# Minibinder variants against a MIP18 family-like domain

The target is a eukaryotic MIP18 family-like domain-containing protein.

Target sequence: MDNPSPKVYVTRARTTGAASRGARGREESREDGRDAFDAREIFEHVRDINDPEHPHSLEALGVVREGDIAVDDSKNRVKVEFTPTVPHCSMATLIGLSIRVRLLRTLPRRFKVDVLIAPGTHTSEKAVNKQLNDKERVAAALENANLLEKVDLCLSGKTAI

Starting binder sequence: SKEERLRRLFAESHRKLDAVFAAFMRALKEVGEEGELRAYTEFINNFLAAFDEFIERYKEINQ

Predicted structure:
């Protein structure tokens, strides 16, 4: 545990939801009838994931921000960069897996999702990024029931402590 | 004090998890691509063991 008293930011009210997306989508519908995903929508999927060590969401801790998300809907690509609260955060793998699992469960299967530590924000970012974006590594990690339990706690808005 | 005990626990847990990660990085250097999945699996198990110990001790201090 690297940061016992992290800075906590005021979160914004939800600006998109099923009703809001529906109304907004209909007003801005493309000719093919399909609304493109954008960074705000992806942010809504991940903002309420809880930190594994603190009783705060990733948005509240500044770990995820809308501006660090890139979406190319036409190429079926989503990239989420996250910033650990400290450069040597030991929970970065668990945070990254939680983001990936949430997006695997909520996004259309056509999307290729990259989950990355924001460049220059973690001492071991290269190794962690490789493990978070390798299908065999992710599958092997998620077959571990204890690890998946920790992930599911984060997705449910709870912490292990 | 409770705050001091928590600070020590956090420092100790940081050292243990850093050591687990360092061992993983050394294993990756030694095994090449063929052994990376096994090294990663061992890292996950070691990380979880250290994290579970931290959780247990954190709960004891805050009880």

All structures and outcomes here are computed predictions, untested by experiment.

## Aromatic and charged contacts across the helices

Candidate 1 takes the starting binder as its parent sequence and puts glycine in place of Phe10, tyrosine in place of Glu36 and methionine in place of Phe47. On helix 1, Phe10 rests against target Met1, Asn3 and Pro4. On helix 2, Glu36 forms salt bridges with target Lys130 and Arg137, and Phe47 touches target Met91. Per the model, these edits probably impair recognition of the target severely, and they are dropped. No reliable bound structure emerges, but losing both aromatic surface and charge pairing is a plausible cause.

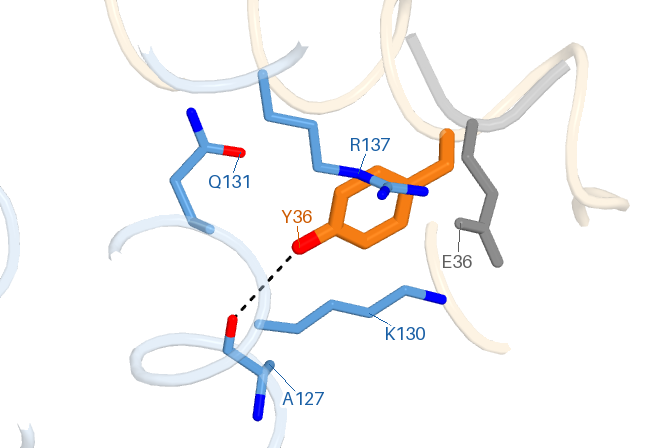
Tyrosine (new, orange) in place of binder Glu36 (old, gray), with target Ala127, Lys130, Gln131 and Arg137 in blue. Each close-up shows one of several predicted models, with close polar atoms joined by dashes; the text counts only contacts that most of the models share.

Candidate 2 has glutamate in place of Ile44, tyrosine in place of Phe51 and serine in place of Asp52, all on helix 2. Ile44 touches target Leu147, and Phe51 meets target Met91, Lys150 and Ala160. Asp52 hydrogen-bonds to target Asn146 and pairs with Lys150. Binding is predicted to deteriorate, so the parent sequence stands. The new contacts are uncertain; a charge beside leucine or the missing salt bridge could be responsible.

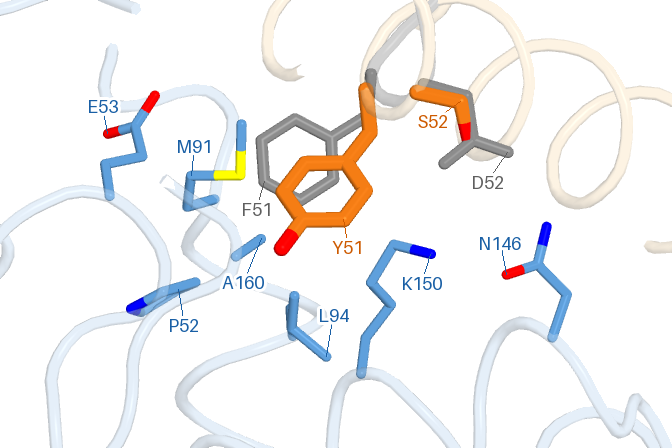
Tyrosine in place of Phe51 and serine in place of Asp52, overlaid on the parent pose near target Met91, Asn146 and Lys150.

Candidate 3 carries only tyrosine in place of Glu36, the partner of target Lys130 and Arg137. There is reason to expect that this edit makes binding weaker, and it is not kept. The binder cannot be placed with confidence, but neutral tyrosine presumably suits these positive neighbours less well than a carboxylate does.

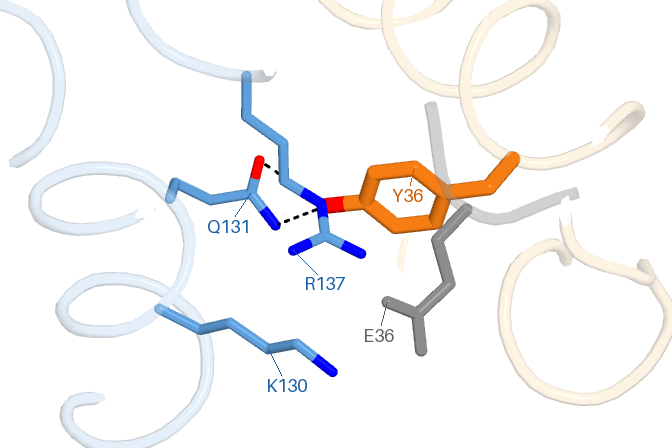
Tyrosine in place of Glu36, beside target Lys130, Gln131 and Arg137.

Candidate 4 puts phenylalanine in place of Tyr40, which lies on helix 2 against target Gln131, Arg137 and Ala141. Per the model, the edit probably impairs recognition greatly, and the parent sequence is retained. Only a hydroxyl is removed. It may matter beside these polar residues in this particular sequence, though no dependable structure shows how.

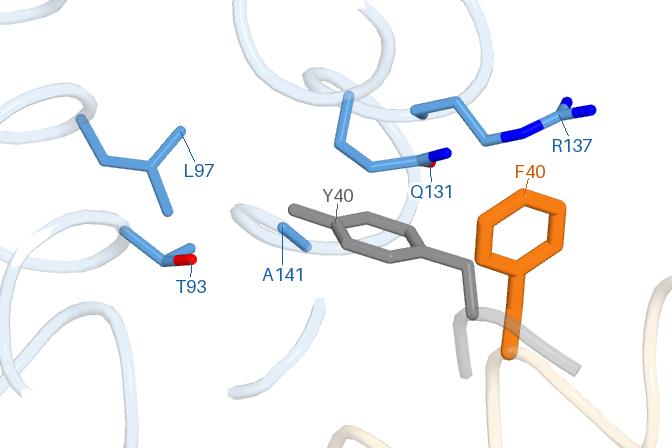
Phenylalanine in place of Tyr40, overlaid on the parent pose near target Gln131, Arg137 and Ala141.

Candidate 5 edits helix 2 with valine in place of Glu33, isoleucine in place of Leu37 and glutamine in place of Leu48. Glu33 has no consistent target contact, Leu37 touches target Arg137, and Leu48 meets target Asn146 and Leu147. Predicted binding deteriorates sharply, and the edits are set aside. The bound arrangement is unresolved. Polar glutamine may cover target Leu147 poorly, but its effect cannot be separated from the others.

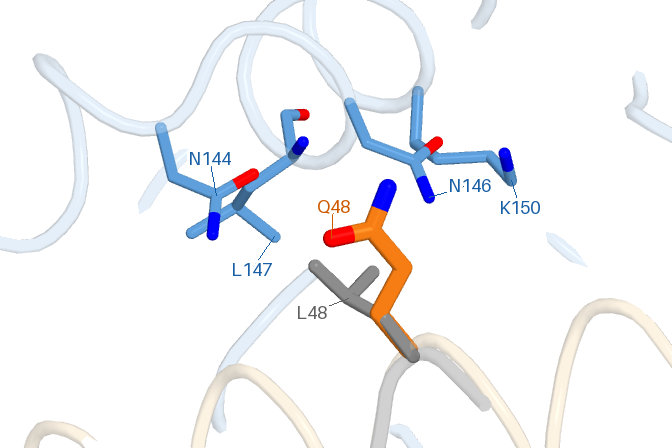
Glutamine in place of Leu48, overlaid on the parent pose near target Asn146 and Leu147.

Candidate 6 combines tyrosine in place of Phe24, phenylalanine in place of Tyr40 and tyrosine in place of Phe51. Phe24, on helix 1, touches target Gln131; Tyr40 meets target Gln131, Arg137 and Ala141; and Phe51 meets target Met91, Lys150 and Ala160. There is reason to expect binding that is neither stronger nor weaker, so the parent sequence stays.

Tyr24 hydrogen-bonds to target Gln131 and Tyr51 to the backbone of target Pro52, while Phe40 keeps the old ring's neighbours. Binder Phe47 gains target Leu94, but binder His14 and Leu17 lose target His88 and Ser90, respectively. The new tyrosines, singly or together, apparently offset the cost of Phe40.

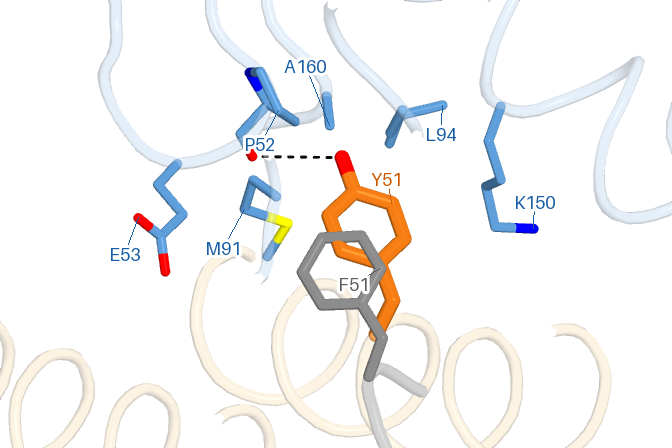
Tyrosine in place of Phe51, among target Pro52, Met91, Leu94 and Lys150.

## Helix 1 and its neighbours

Candidate 7 puts tyrosine in place of Phe10, whose ring lies against target Met1, Asn3 and Pro4. Per the model, this edit probably enhances recognition of the target, and the candidate becomes the parent sequence. Tyr10 still touches target Pro4 and trades the other contacts for a hydrogen bond to the backbone of target Glu53. The hydroxyl likely helps by tying the ring to a second target loop.

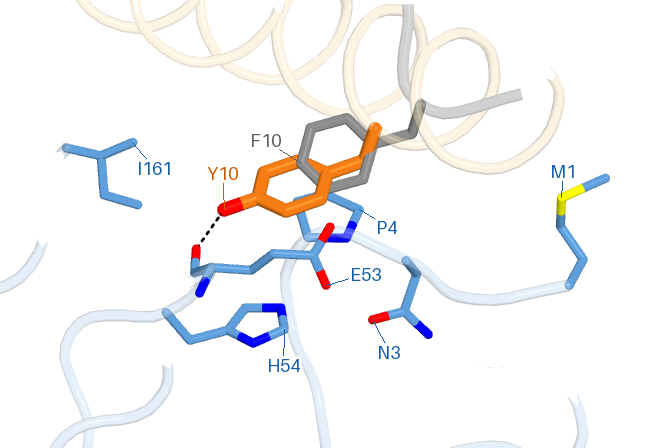
Tyrosine in place of Phe10, near target Met1, Asn3, Pro4 and Glu53.

Candidate 8 has tyrosine in place of His14, glutamine in place of Phe21 and lysine in place of Phe51. In the new parent sequence, His14 touches target Asp2 and hydrogen-bonds to target Glu53. Phe21 covers target Ser124 and Val128, and Phe51 meets target Pro52, Met91 and Lys150. Modelled binding deteriorates steeply, and none of the edits is kept. No trustworthy complex results, though two hydrophobic rings are gone and Lys51 may repel target Lys150.

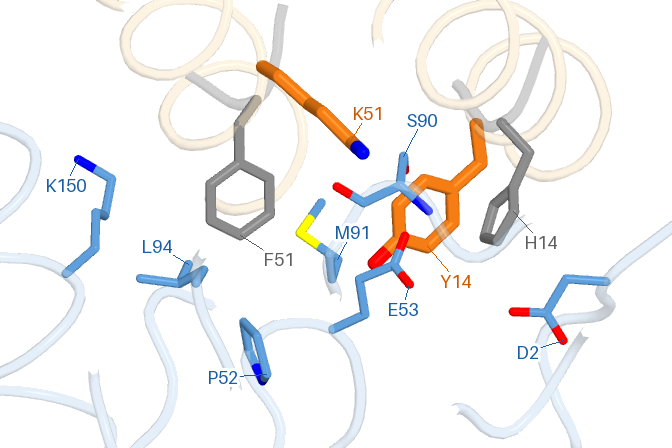
Lysine in place of Phe51 and tyrosine in place of His14, overlaid on the parent pose near target Asp2, Glu53, Met91 and Lys150.

Candidate 9 edits helix 1 with glutamate in place of Leu6, phenylalanine in place of Arg7 and glutamine in place of Met25. Only Met25 has a steady contact, with target Ala127. There is reason to expect much weaker binding, so the parent sequence is unchanged. The binder's placement is uncertain, and the sparse original contacts do not explain so large a loss.

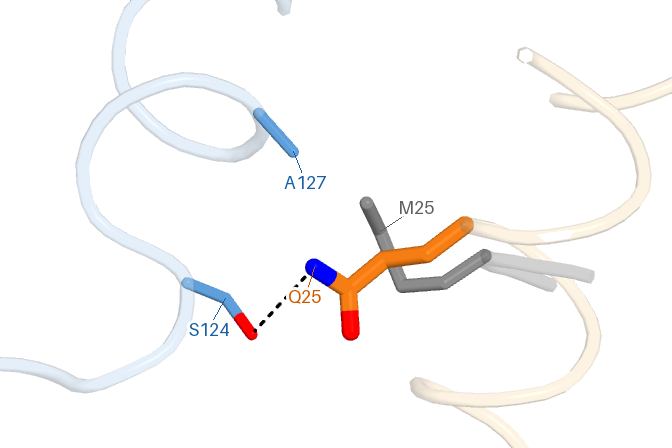
Glutamine in place of Met25, beside target Ser124 and Ala127.

Candidate 10 carries just tyrosine in place of Phe24, which leans on target Gln131. Per the model, the edit probably leaves recognition intact, and it is not carried forward. Tyr24 only grazes target Gln131 and Arg137, while binder Tyr10 picks up target Met1. The hydrogen bond from Tyr24 in candidate 6 is absent, suggesting that this hydroxyl has no dependable partner.

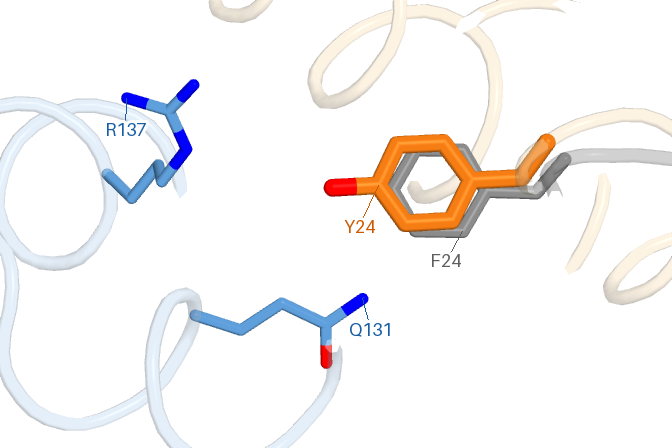
Tyrosine in place of Phe24, beside target Gln131 and Arg137.

## Around target Leu147, Lys150 and Met91

Candidate 11 puts histidine in place of Ile44, which now touches target Asn144 and Leu147. Binding is predicted to deteriorate greatly, and isoleucine stays. The new contacts cannot be read reliably, but a flat, polar ring is probably a poor substitute for an aliphatic side chain against leucine.

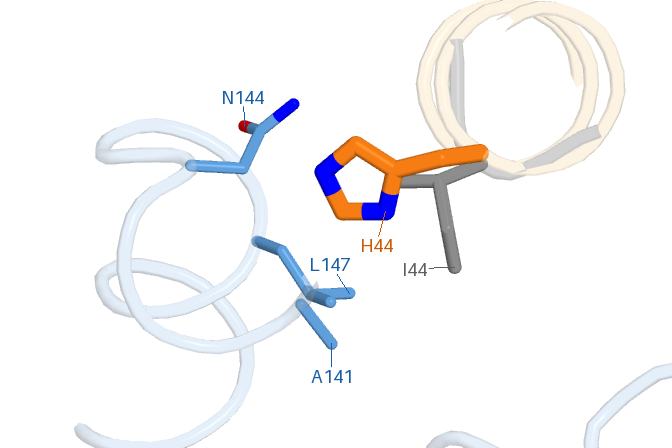
Histidine in place of Ile44, overlaid on the parent pose near target Ala141, Asn144 and Leu147.

Candidate 12 has histidine in place of Leu17, glutamine in place of Asn45 and asparagine in place of Leu48. Leu17, on helix 1, touches target Ser90. On helix 2, Asn45 hydrogen-bonds to target Asn144, and Leu48 meets target Asn146 and Leu147. There is reason to expect far weaker binding, and the edits are dropped. No clear binding geometry emerges. As in candidate 5, a polar residue at position 48 is one suspect among several.

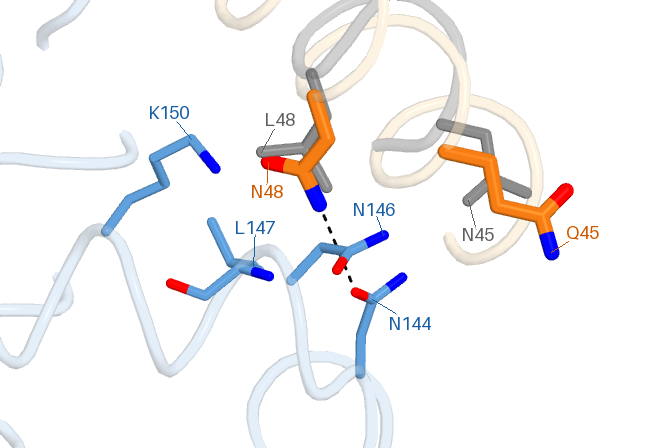
Asparagine in place of Leu48 and glutamine in place of Asn45, near target Asn144, Asn146 and Leu147.

Candidate 13 puts arginine in place of His14, valine in place of Phe21 and glutamine in place of Phe51. His14 engages target Asp2 and Glu53, Phe21 covers target Ser124 and Val128, and Phe51 meets target Pro52, Met91 and Lys150. Per the model, the edits probably impair recognition severely, so the parent sequence stands. The complex is too uncertain to inspect. Arginine could suit the acidic neighbours, but lost aromatic surface may outweigh any benefit.

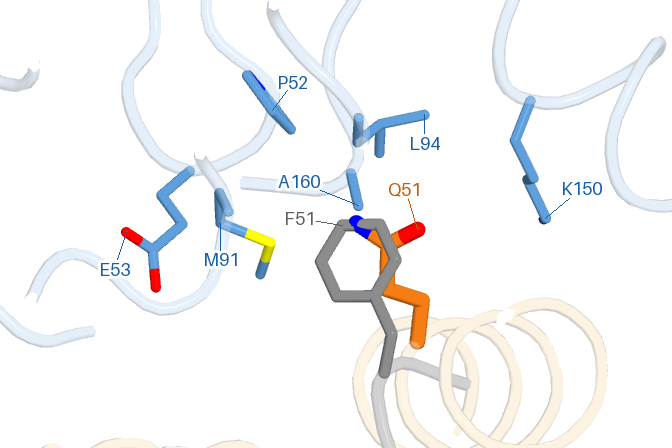
Glutamine in place of Phe51, near target Pro52, Met91 and Lys150.

Candidate 14 has alanine in place of Phe24, aspartate in place of Glu36 and tyrosine in place of Leu48. Phe24 touches target Gln131, Glu36 pairs with target Lys130 and Arg137, and Leu48 meets target Asn146 and Leu147. Computed binding deteriorates sharply, and these edits are discarded. Without a credible structure, the possible causes include a missing ring, an acid with shorter reach and crowding at position 48.

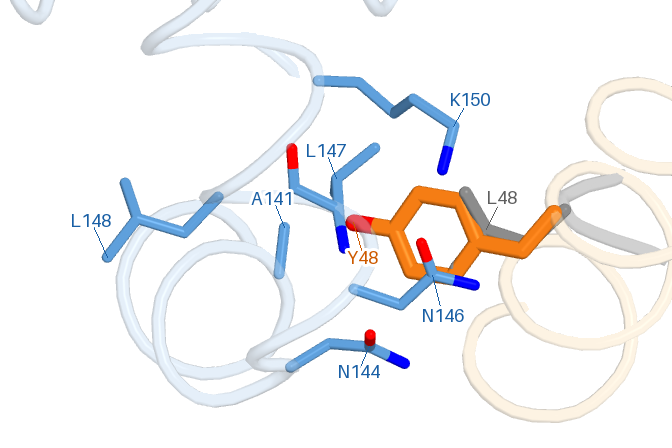
Tyrosine in place of Leu48, overlaid on the parent pose near target Asn146, Leu147 and Lys150.

Candidate 15 combines tyrosine in place of Leu17, phenylalanine in place of Tyr40 and tyrosine in place of Phe51. Leu17 touches target Ser90; Tyr40 meets target Gln131, Arg137 and Ala141; and Phe51 meets target Pro52, Met91 and Lys150. There is reason to expect much stronger binding, and all three edits enter the parent sequence.

Tyr17 spans target Ser90 and Met91. Tyr51 keeps the old contacts, reaches target Leu94 and hydrogen-bonds to the backbone of target Pro52, while Phe40 has unchanged neighbours. Binder Phe43 gains target Thr93, and binder Ile44 loses target Asn144. Fuller coverage around target Met91 and the backbone bond plausibly help, although no edit can take the credit alone.

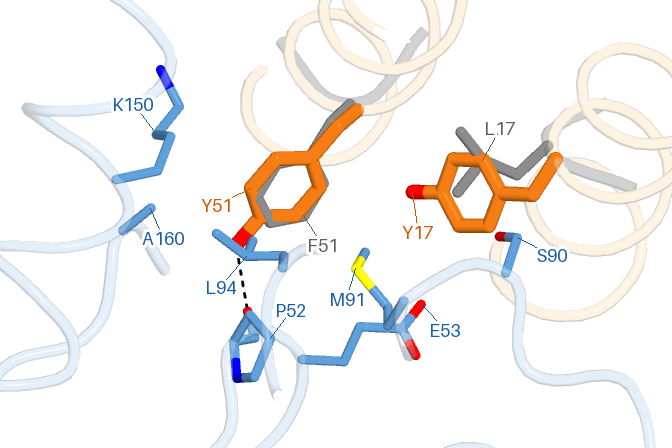
Tyrosines in place of Phe51 and Leu17, near target Pro52, Ser90, Met91 and Leu94.

Candidate 16 puts tryptophan in place of Tyr51, which bonds to the target's Pro52 backbone and sits among its Met91, Leu94 and Lys150. Per the model, this edit probably impairs recognition greatly, so tyrosine stays. Trp51 still touches target Pro52, Leu94 and Lys150 but lacks the hydrogen bond and the Met91 contact. Elsewhere in the binder, Arg7 loses target Pro4, Tyr10 its bond to target Glu53, and Phe47 its contact with target Leu94. The bulkier ring may shift the binder enough to loosen distant contacts.

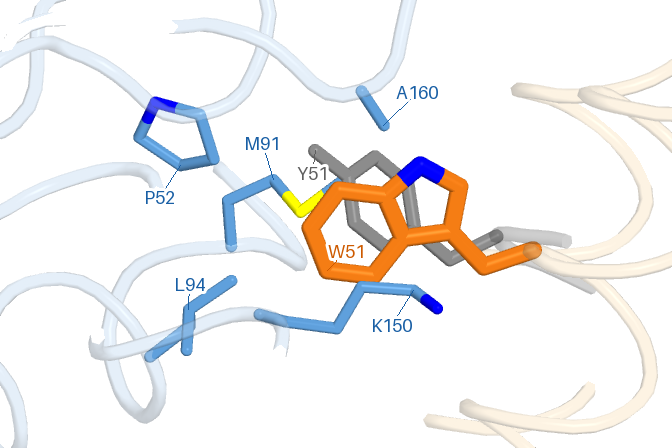
Tryptophan in place of Tyr51, among target Pro52, Met91, Leu94 and Lys150.

Candidate 17 edits helix 2 with tyrosine in place of Phe40, leucine in place of Ile44 and arginine in place of Glu56. Phe40 meets target Gln131, Arg137 and Ala141, Ile44 touches target Leu147, and Glu56 has no persistent target contact. Binding is predicted to improve, and the edits are carried forward.

Tyr40 keeps the same neighbours, Leu44 reaches target Ala141 as well as Leu147, and Arg56 finds no steady partner. Binder Tyr17 gains a hydrogen bond to target Glu53, while binder Phe43 and Phe54 lose target Thr93 and Ile161, respectively. Leucine's shape or the restored hydroxyl may contribute, but their effects are not separated.

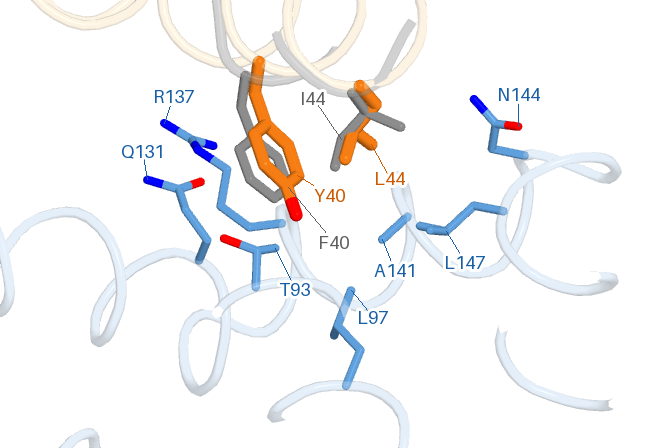
Tyrosine in place of Phe40 and leucine in place of Ile44, near target Gln131, Arg137, Ala141 and Leu147.

## The whole interface

Candidate 17 ranks best overall, with predicted binding far better than the start. It differs from the start in having Tyr10, Tyr17, Leu44, Tyr51 and Arg56.

Final binder sequence: SKEERLRRLYAESHRKYDAVFAAFMRALKEVGEEGELRAYTEFLNNFLAAYDEFIRRYKEINQ

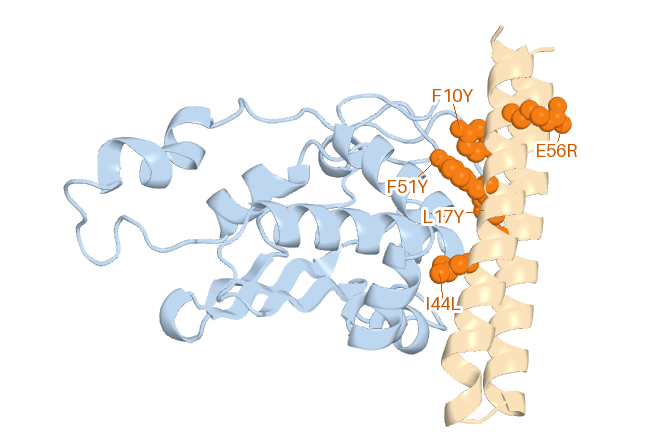
The final complex, with the target pale blue, the binder pale orange and side chains that differ from the start as orange spheres.

The predictions favor two binder helices with an aromatic face whose hydroxyls reach the target's Pro52–Glu53 loop. Tyrosines at binder positions 10, 17 and 51 all hydrogen-bond there, with the first also touching target Pro4 and the others target Met91. Only the benefit of Tyr10 is isolated by a single edit. Binder His14 adds hydrogen bonds to target Asp2, Glu53 and His88, while binder Phe21 and Phe47 cover target Val128 and Leu94, respectively.

Along helix 2, the predictions favor glutamate at 36 for target Lys130 and Arg137, and an aromatic ring at 40, where tyrosine is safer and phenylalanine is tolerated only alongside other edits. Aliphatic side chains at 44 and 48 suit target Leu147. Beside them, binder Asn45 and Asp52 supply polar partners for target Asn144 and Lys150.

Single edits argue against tyrosine at 36, histidine at 44 and tryptophan at 51, and show no predicted gain from tyrosine at 24. Less directly, combined edits argue against removing the rings at 10, 21, 24, 47 and 51, or placing polar or bulky side chains at 48.